A lone tryptophan lay among valine, leucine and methionine side chains at the binding site of this target, a zinc/iron-chelating domain-containing protein from Hyphomicrobiales. The binder was a three-helix miniprotein of 63 residues.

Target sequence: MKWVEAVPVDSKPCGACSLCCKLFDIDWLEAPKPAGKWCPHCKPGAGCKIWQSLPSRCATYYCVWRLDPDLAPIWRPDVARFILSHAHEEAPLAVLVDPAFPDAHRREPYARMLAETARGILEGRGSTLVVFVGQKRTLLFPDAEIPIPDGVQLHEIRIEAQTGAGGRFWRPTFPNH

Starting binder: MFTEEEKAKISKEMFELVEELKKKYSPKEIRNILAAMYKELSKQNPEDPEFFFPLYLTLLSMV

Modelled complex:
């Protein structure tokens, strides 16, 4: 298959969505904000109260929903109740779930799409998706969700492929266990 | 619709493409390229939506 060199894609506006103001740890403000709580500068559903002086980290952030102009409205974070995001240090794709809706990513069609994405990452890179619900972290596999123990860093996790009756699957090994 | 063998081949070719792009382009430029490619692939292949969106997300995770 031959690819034409792509042109920059216009990102779409957030609309009424302001969920990133809730779900990220925002430590670059004068009043740091933990994940899962609304930023004090955000009026939920209306936007940032300091828009005219938006911090550069906020101004240059794009969630996956905004990068795809044709992505269906059910994927807008304020509808899905989770954000598909690049990790803040360019780490693997993250799923940031609204703690008020802790099962949001387990509904269809989200669940099957995330399972297929996890499989692709596992096959290509030997890592997988990380799901965040507030401060709780979970590894997402096509057939399982496995909590990450507190204090374990992502680079310490080993993921091993295995073969079972249903075919290939993956499981983690955590340090100090 | 693509077969599982065709999907595996497409995925491998796309992984290789991302690695080549990383030699020349910044992460932001690569994400823009991937978004444009995904838009075009989705338009050309509306019968297989459950393949191309997860592939796009997988490729983003490599950047």
């Amino acid at each position: 298959m031959k690819w034409v060199e792509a042109v920059p894609v216009d990102s779409k506006p957030c609309g009424a969505c302001s969920l990133c103001c809730k779900l990220f740890d925002i430590d670059w403000l004068e009043a740091p904000k933990p994940a899962g709580k609304w930023c004090p500068h955000c009026k939920p559903g209306a936007g940032c109260k300091i828009w005219q002086s938006l911090p550069s980290r906020c101004a240059t952030y794009y969630c996956v929903w905004r990068l795809d102009p044709d992505l269906a409205p059910i994927w807008r974070p304020d509808v899905a109740r989770f954000i598909l995001s690049h990790a803040h240090e360019e780490a693997p794709l993250a799923v940031l779930v609204d703690p008020a809706f802790p099962d949001a990513h387990r509904r269809e069609p989200y669940a099957r799409m995330l399972a297929e994405t996890a499989r692709g990452i596992l096959e290509g890179r030997g890592s997988t998706l990380v799901v965040f619900v507030g401060q709780k972290r979970t590894l997402l596999f096509p057939d399982a969700e496995i909590p990450i123990p507190d204090g374990v860093q992502l680079h310490e996790i080993r993921i091993e492929a295995q073969t079972g009756a249903g075919g290939r699957f993956w499981r983690p090994t955590f340090p100090n266990h | 619709m693509f077969t599982e063998e065709e999907k595996a081949k497409i995925s491998k070719e796309m992984f290789e493409l991302v690695e080549e792009l990383k030699k020349k382009y910044s992460p932001k430029e690569i994400r823009n390229i991937l978004a444009a490619m995904y838009k075009e692939l989705s338009k050309q292949n509306p019968e297989d939506p459950e393949f191309f969106f997860p592939l796009y997300l997988t490729l983003l995770s490599m950047v």

All structures and effects on binding described here were computed, and none was measured. Each trial altered the baseline, meaning the best design up to that point.

At the outset, the binder's third helix laid F53 against the target's tryptophan, W75, and nearby L71. Binder L57 met target V64, L84 and T117, while binder P54, T58 and S61 followed the target helix from M113 to I121. Just before the third helix, binder E50 paired with target R112. The second helix set binder Y38 and K39 against D68 and D70 in an acidic target loop.

Trial 1 combined F15W, A35F and K39I, and the modelled interaction got weaker. Binder F15 had rested on target G124, A35 had grazed target L67, and K39 had lain against target D70. The variant could not be placed reliably, so its contacts were unknown. Added bulk or the loss of a positive charge beside the acidic loop might have been responsible.

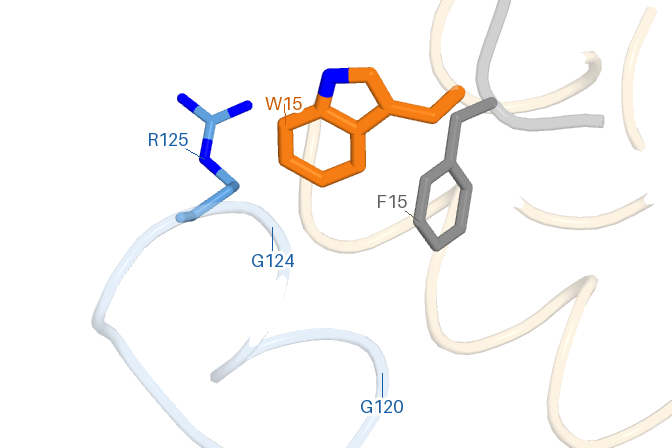
F15W near target G120, G124 and R125, with the old side chain gray, the new one orange and target residues blue. Here and below, any dashes link polar atoms that lie close in one sampled model; some don't hold up in repeat predictions, and the text doesn't count them.

Trial 2, with L60H, S61V and V63H, also weakened the modelled interaction. Near the binder's C-terminus, L60 had touched target V64 and S61 target I121, while V63 had no regular partner. No dependable pose emerged. A polar histidine may have suited V64 less well than leucine, but the changes could not be separated.

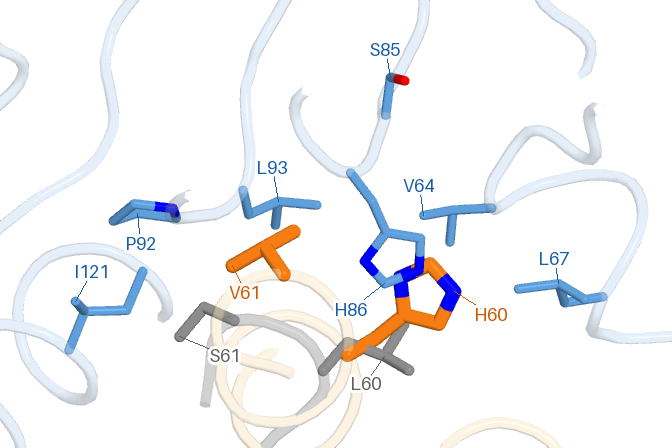
S61V and L60H laid onto the earlier design's pose, near target V64, H86 and I121.

In trial 3, K12E, F15R and K39R made the modelled interaction stronger. Binder position 12 stayed out of contact. R15 traded the phenylalanine's contact with target G124 for a hydrogen bond to the backbone of G120, and R39 formed a salt bridge with target D70 while lying against P69. Elsewhere, binder R31 gained a hydrogen bond to target H86, and F53 reached target L84. Arginine's reach and hydrogen-bond donors plausibly helped at either position. All three changes entered the baseline.

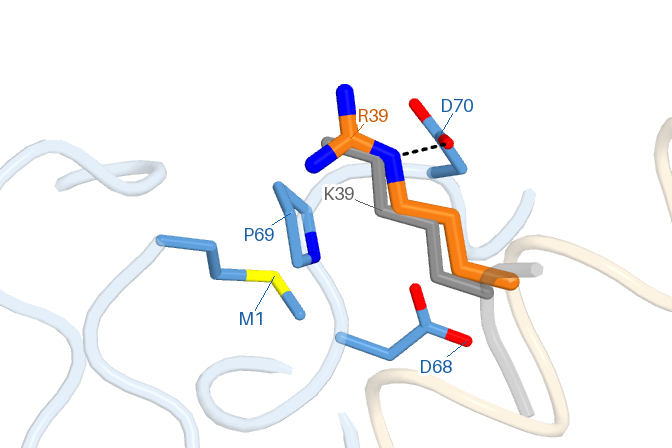
K39R beside target D68, P69 and D70.

Trial 4 made the single change K28N, and the modelled interaction strengthened again. The lysine, in the binder's second helix, had held no consistent contact, whereas asparagine settled against A6 in the target's N-terminal loop. Binder L57 meanwhile lost touch with target V64. The shorter, neutral side chain may have fitted better beside that loop, though this exchange of contacts was a thin explanation. N28 was carried forward.

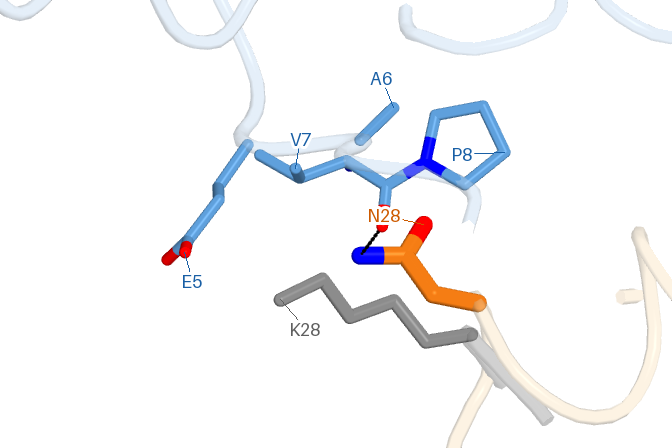
K28N beside target E5, A6, V7 and P8.

With R15K, N28D, A35V and T58I in trial 5, the modelled interaction became much weaker. In the baseline, binder R15 and T58 had donated hydrogen bonds to the target backbone at G120 and T117, respectively, while N28 touched target A6 and A35 touched target L67. Isoleucine could not supply threonine's hydrogen bond, but without a trustworthy pose the cause remained open.

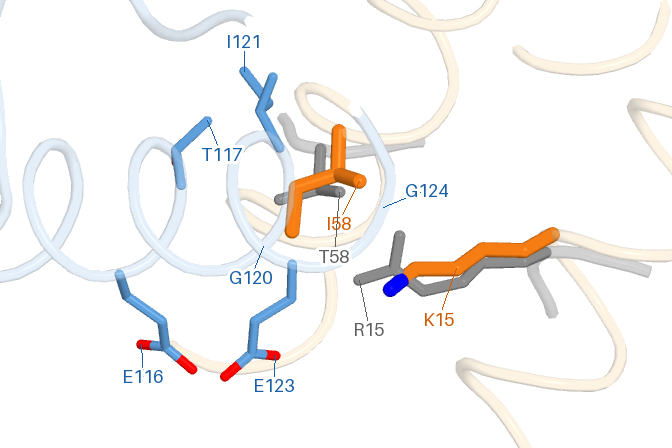
T58I and R15K near target T117, G120, I121 and G124.

Trial 6 brought together K9R, A35L, Y38K and T58S, and gave a much stronger modelled interaction. Binder position 9 remained clear of the target. L35 lay against target D68, where alanine had touched L67, and K38 added a salt bridge to the contact that tyrosine had made with D68. S58 kept threonine's contacts with target G120 and I121 but lost its hydrogen bond to T117.

Around these changes, binder F53 and L57 closed onto target V64 as L60 left it, and R15 reached target E123. The hydrogen bonds from binder R15 and R31 disappeared. The new charge pair and the rearranged hydrophobic packing were both plausible contributors, and all four changes were kept.

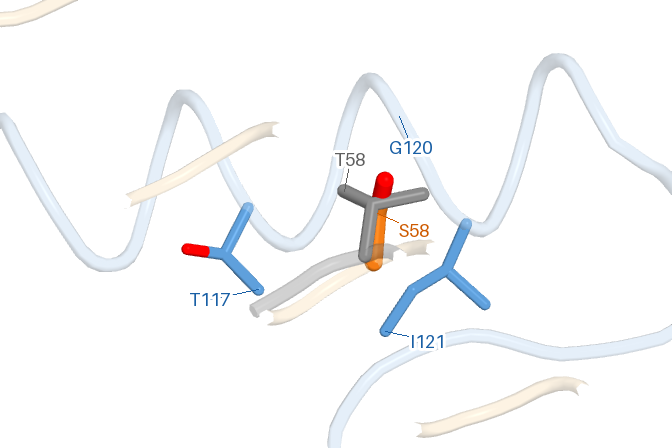
T58S against target T117, G120 and I121.

K38L alone, in trial 7, left the modelled interaction much weaker. Lysine had both leaned on target D68 and paired with its carboxylate, while leucine found no lasting partner. This suggested that the acidic loop rewarded a long, positively charged side chain here, although it did not show how much of the previous gain belonged to Y38K.

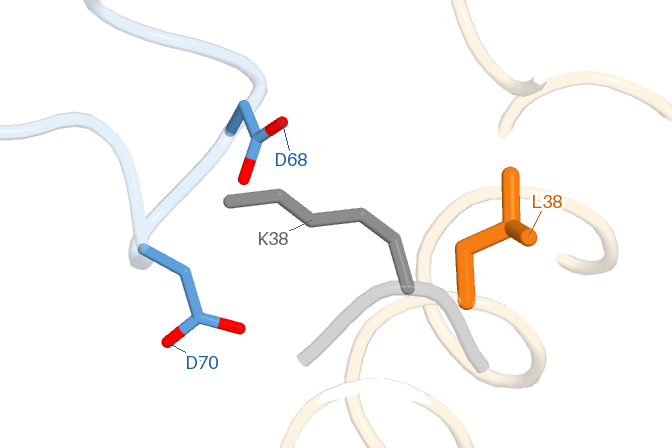
K38L beside target D68 and D70.

Trial 8 introduced P54V, and the modelled interaction was essentially unchanged. Valine covered the same target residues as proline, M113, E116 and T117, so the ring itself seemed dispensable. Binder E50, F53 and S58 lost packing against target R112, V64 and I121, respectively, at no evident cost. The baseline kept proline.

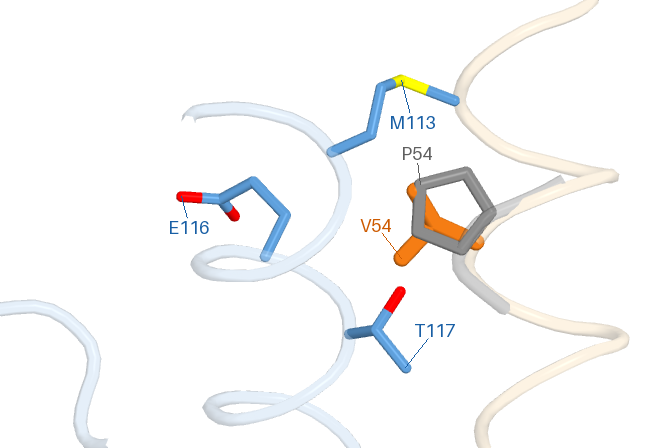
P54V against target M113, E116 and T117.

M37I, in trial 9, likewise made little difference to the modelled interaction. Neither side chain at this position in the binder's second helix engaged the target, and the change was not retained.

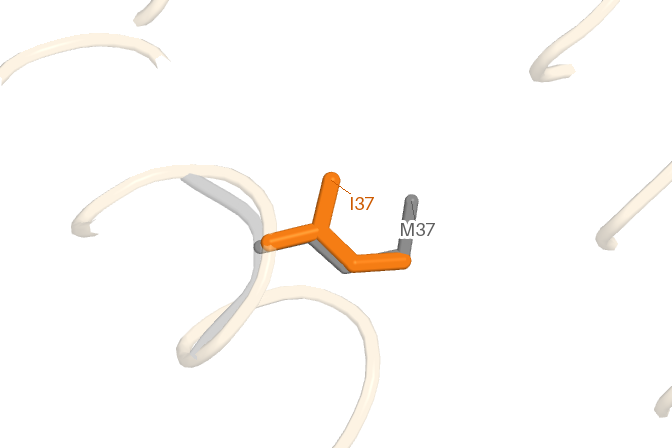
M37I, with no target residue close enough to be drawn.

In trial 10, E50V weakened the modelled interaction. The glutamate in the binder's loop had formed a salt bridge with target R112 and rested against both R112 and M113. Valine only brushed M113, and binder F53 slipped off target V64. Since that slip had been tolerated in trial 8, the missing charge pair was the likelier cause.

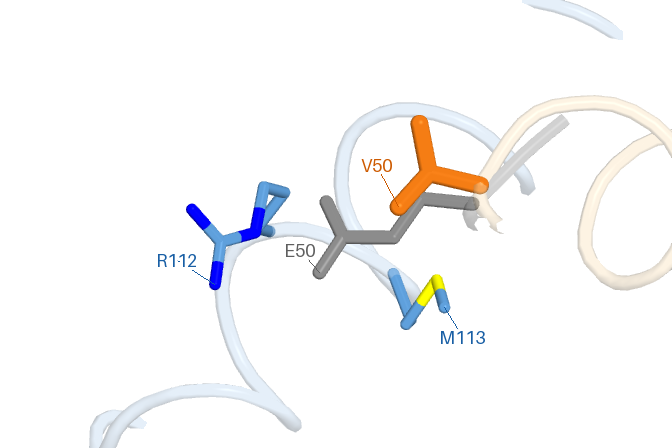
E50V beside target R112 and M113.

Trial 11 added just a hydroxyl, through F53Y, and the modelled interaction got much weaker. Phenylalanine had occupied a hydrophobic pocket formed by target V64, L71, W75, L84 and M113. Tyrosine kept L71 and M113 but gave up the others and hydrogen-bonded to target D68. Neighbouring contacts shifted too: binder K38 gained a salt bridge to target D70, while P54 left target T117. The hydroxyl's need for a polar partner probably drew the ring away from the pocket, and the new polar contacts did not compensate.

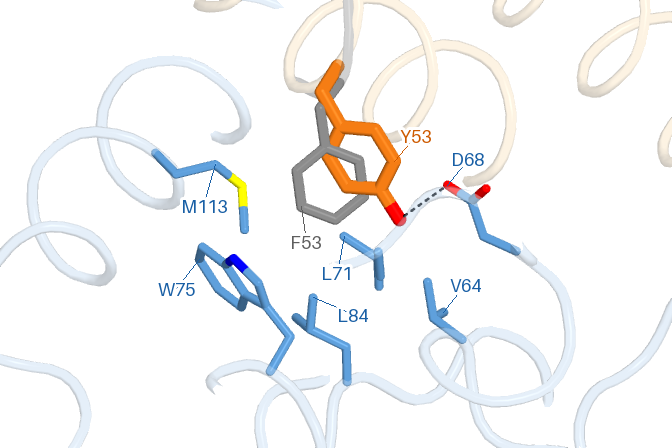
F53Y among target V64, D68, L71, W75, L84 and M113.

The modelled interaction held about level with E16D, K43R and P54V in trial 12. Binder positions 16 and 43 made no sustained contact before or after, and V54 again took over proline's partners. Binder N28 gained a hydrogen bond to the backbone of target V7, and N32 reached target V9, while R15, E50 and F53 each shed some packing. The baseline stood.

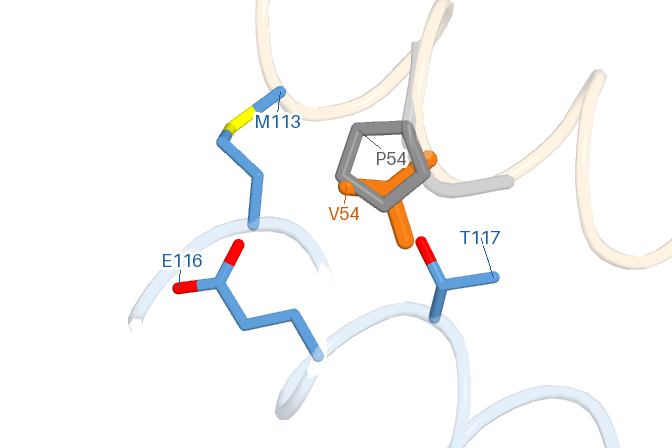
P54V, in the combined variant, against target M113, E116 and T117.

Trial 13 tried P54S, again with no appreciable change in the modelled interaction. Serine kept target E116 but no longer reached M113 or T117. Binder F53 and S58 lost some packing, while N32 touched target V9 and hydrogen-bonded to the backbone of V7. Either those gains offset the losses or position 54 contributed little. Proline stayed.

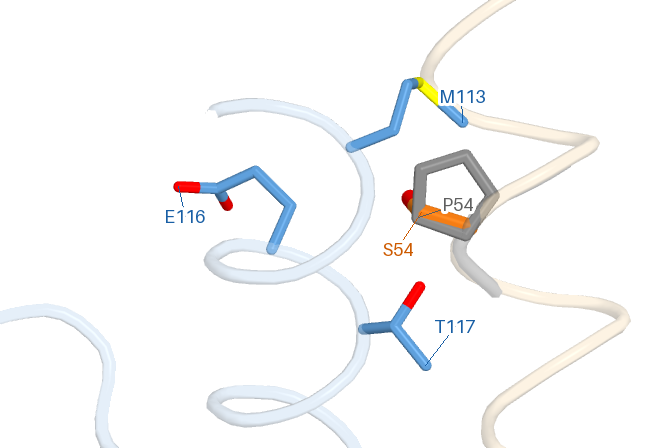
P54S beside target M113, E116 and T117.

R31Q, F53I and L57Q, in trial 14, produced a far weaker modelled interaction. Binder R31 had lain against target H86, F53 in the pocket, and L57 against target V64 and T117. The variant had no credible placement. Removing the aromatic ring while making its neighbour polar could well have undone the hydrophobic centre of the interface.

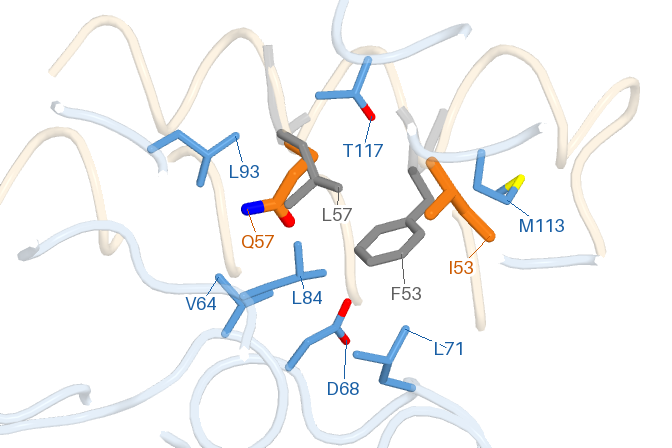
F53I and L57Q laid onto the earlier design's pose, near target V64, L71, L84, M113 and T117.

Trial 15 combined R15K, S26D, N28D and S58I, and the modelled interaction weakened sharply. Binder K15 only skimmed target G120, where arginine had lain along E123 and G124. D28 lost asparagine's faint contact with target A6, and position 26 remained unengaged. I58 added target T117 to serine's partners, but the whole binder shifted: E29 and N32 met target W3, while L35 and R39 lost contacts with target D68, D70 and D10.

A bulky residue facing a helix glycine may have forced the move. However, trial 5 had also paired I58 with K15 and D28, so isoleucine could not be singled out.

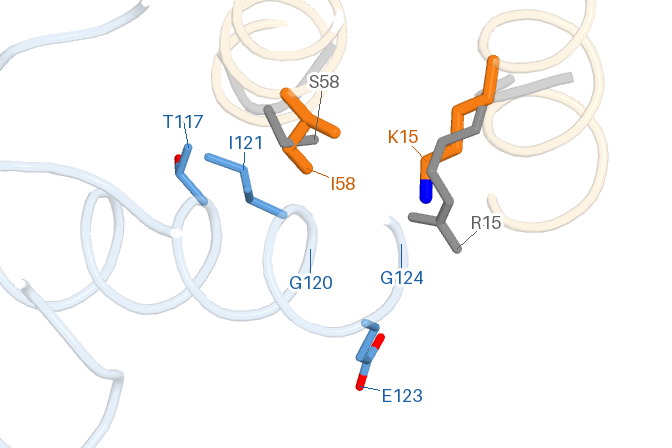
S58I and R15K near target T117, G120, I121, E123 and G124.

E16D on its own, in trial 16, left the modelled interaction much as it was. This position in the binder's first helix kept its charge and stayed off the target. The baseline retained glutamate.

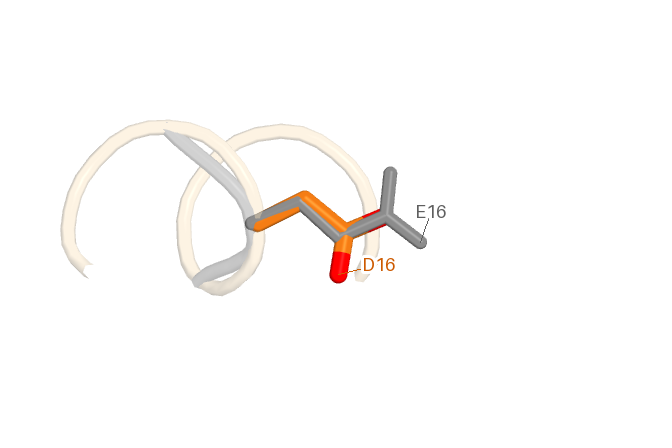
E16D, with no target residue near enough to appear.

In trial 17, R31A, R39N and L57N made the modelled interaction much weaker. Binder R39 had formed salt bridges with target D10 and D70, R31 had touched target H86, and L57 had covered target V64 and T117. No convincing pose was found. Lost charge pairing and lost hydrophobic contact were both reasonable suspects, and as in trial 14, positions 31 and 57 had changed together.

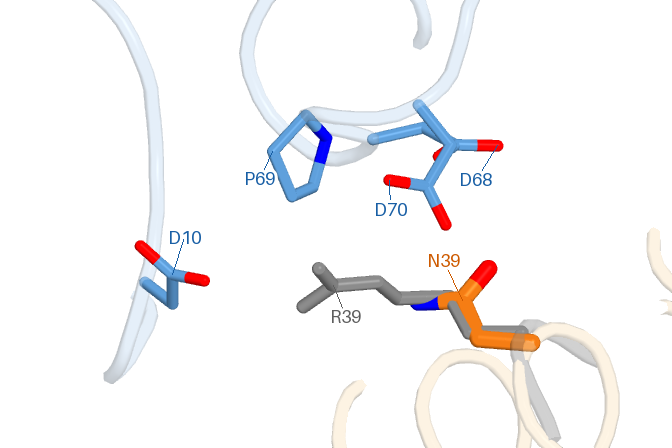
R39N laid onto the earlier design's pose, near target D10, D68, P69 and D70.

A much weaker modelled interaction also followed N28L, K38H and F53L in trial 18. Binder L28 grazed target V7 instead of A6. H38, probably mostly neutral, offered target D68 a hydrogen bond in place of the salt bridge. L53 kept target L71, W75 and M113 but fell short of V64 and L84, and binder L57 also left V64. New contacts, including a salt bridge from binder R15 to target E123, did not make up the difference. An underfilled pocket and a lost charge both fitted the result.

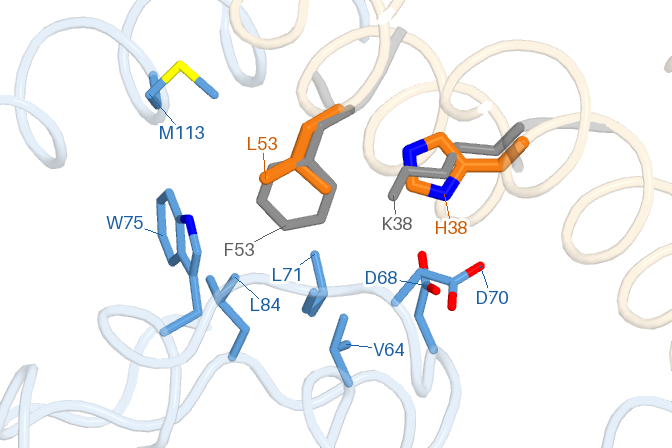
F53L and K38H near target V64, D68, L71, W75 and L84.

Trial 19 introduced R15N, R31L and F53Q, and the modelled interaction got weaker. Binder N15 retained only a light touch on target G124, and L31 merely brushed target V4, A6 and H86. Q53 kept only M113 from the pocket and, like tyrosine, hydrogen-bonded to target D68. Binder K38 again gained a salt bridge to target D70. The vacated pocket probably mattered, though the contacts did not explain why this variant suffered less than F53Y alone.

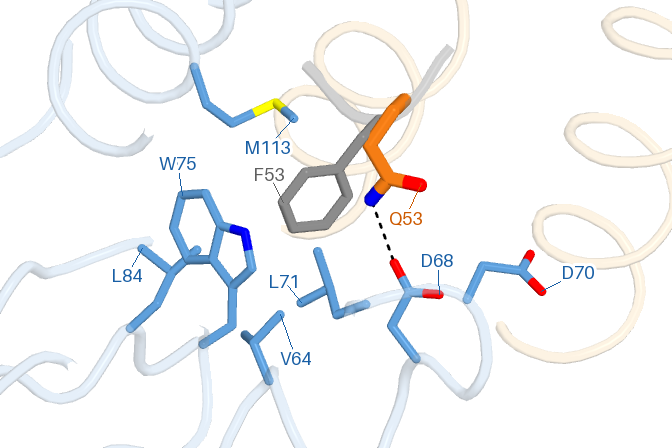
F53Q among target V64, D68, L71, W75, L84 and M113.

The best design overall was therefore that of trial 6, carrying K9R, K12E, F15R, K28N, A35L, Y38K, K39R and T58S. Its modelled interaction was much stronger than the starting binder's, and its interface was predicted with confidence.

Final binder: MFTEEEKARISEEMRELVEELKKKYSPNEIRNILLAMKRELSKQNPEDPEFFFPLYLSLLSMV

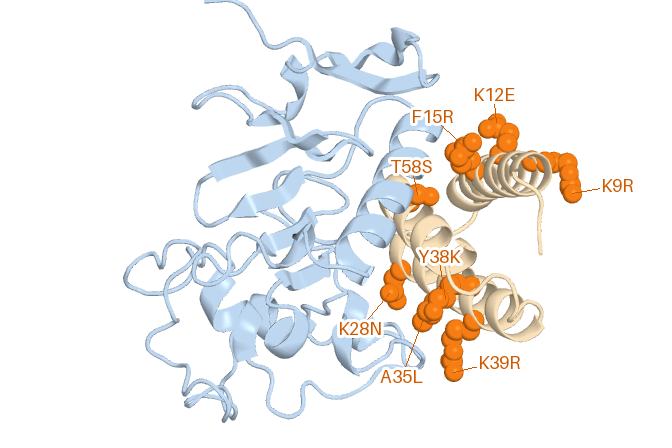
The final complex, with the target pale blue, the binder pale orange and the side chains that differ from the start as orange spheres.

For this target, the predictions favored a hydrophobic centre flanked by complementary charges. Single changes gave the clearest evidence for three binder positions: phenylalanine at 53 in the pocket lined by target W75, lysine at 38 against target D68, and glutamate at 50 against target R112. Asparagine was also preferred to lysine at 28. Combined changes gave less direct support to arginine at 39 facing target D10 and D70, leucine at 57 over target V64 and T117, and a small residue at 58 against target G120, with R15, R31 and L35 around the edge. Binder position 54 accepted proline, valine or serine, and conservative changes away from the interface made little difference.

The predictions argued against a polar or smaller side chain at 53, against replacing the charges at 38 and 50 with hydrophobic groups, and more tentatively against polarity at 57 or bulk at 58. Extra hydrogen bonds did not rescue any variant that gave up the phenylalanine's fit in the pocket.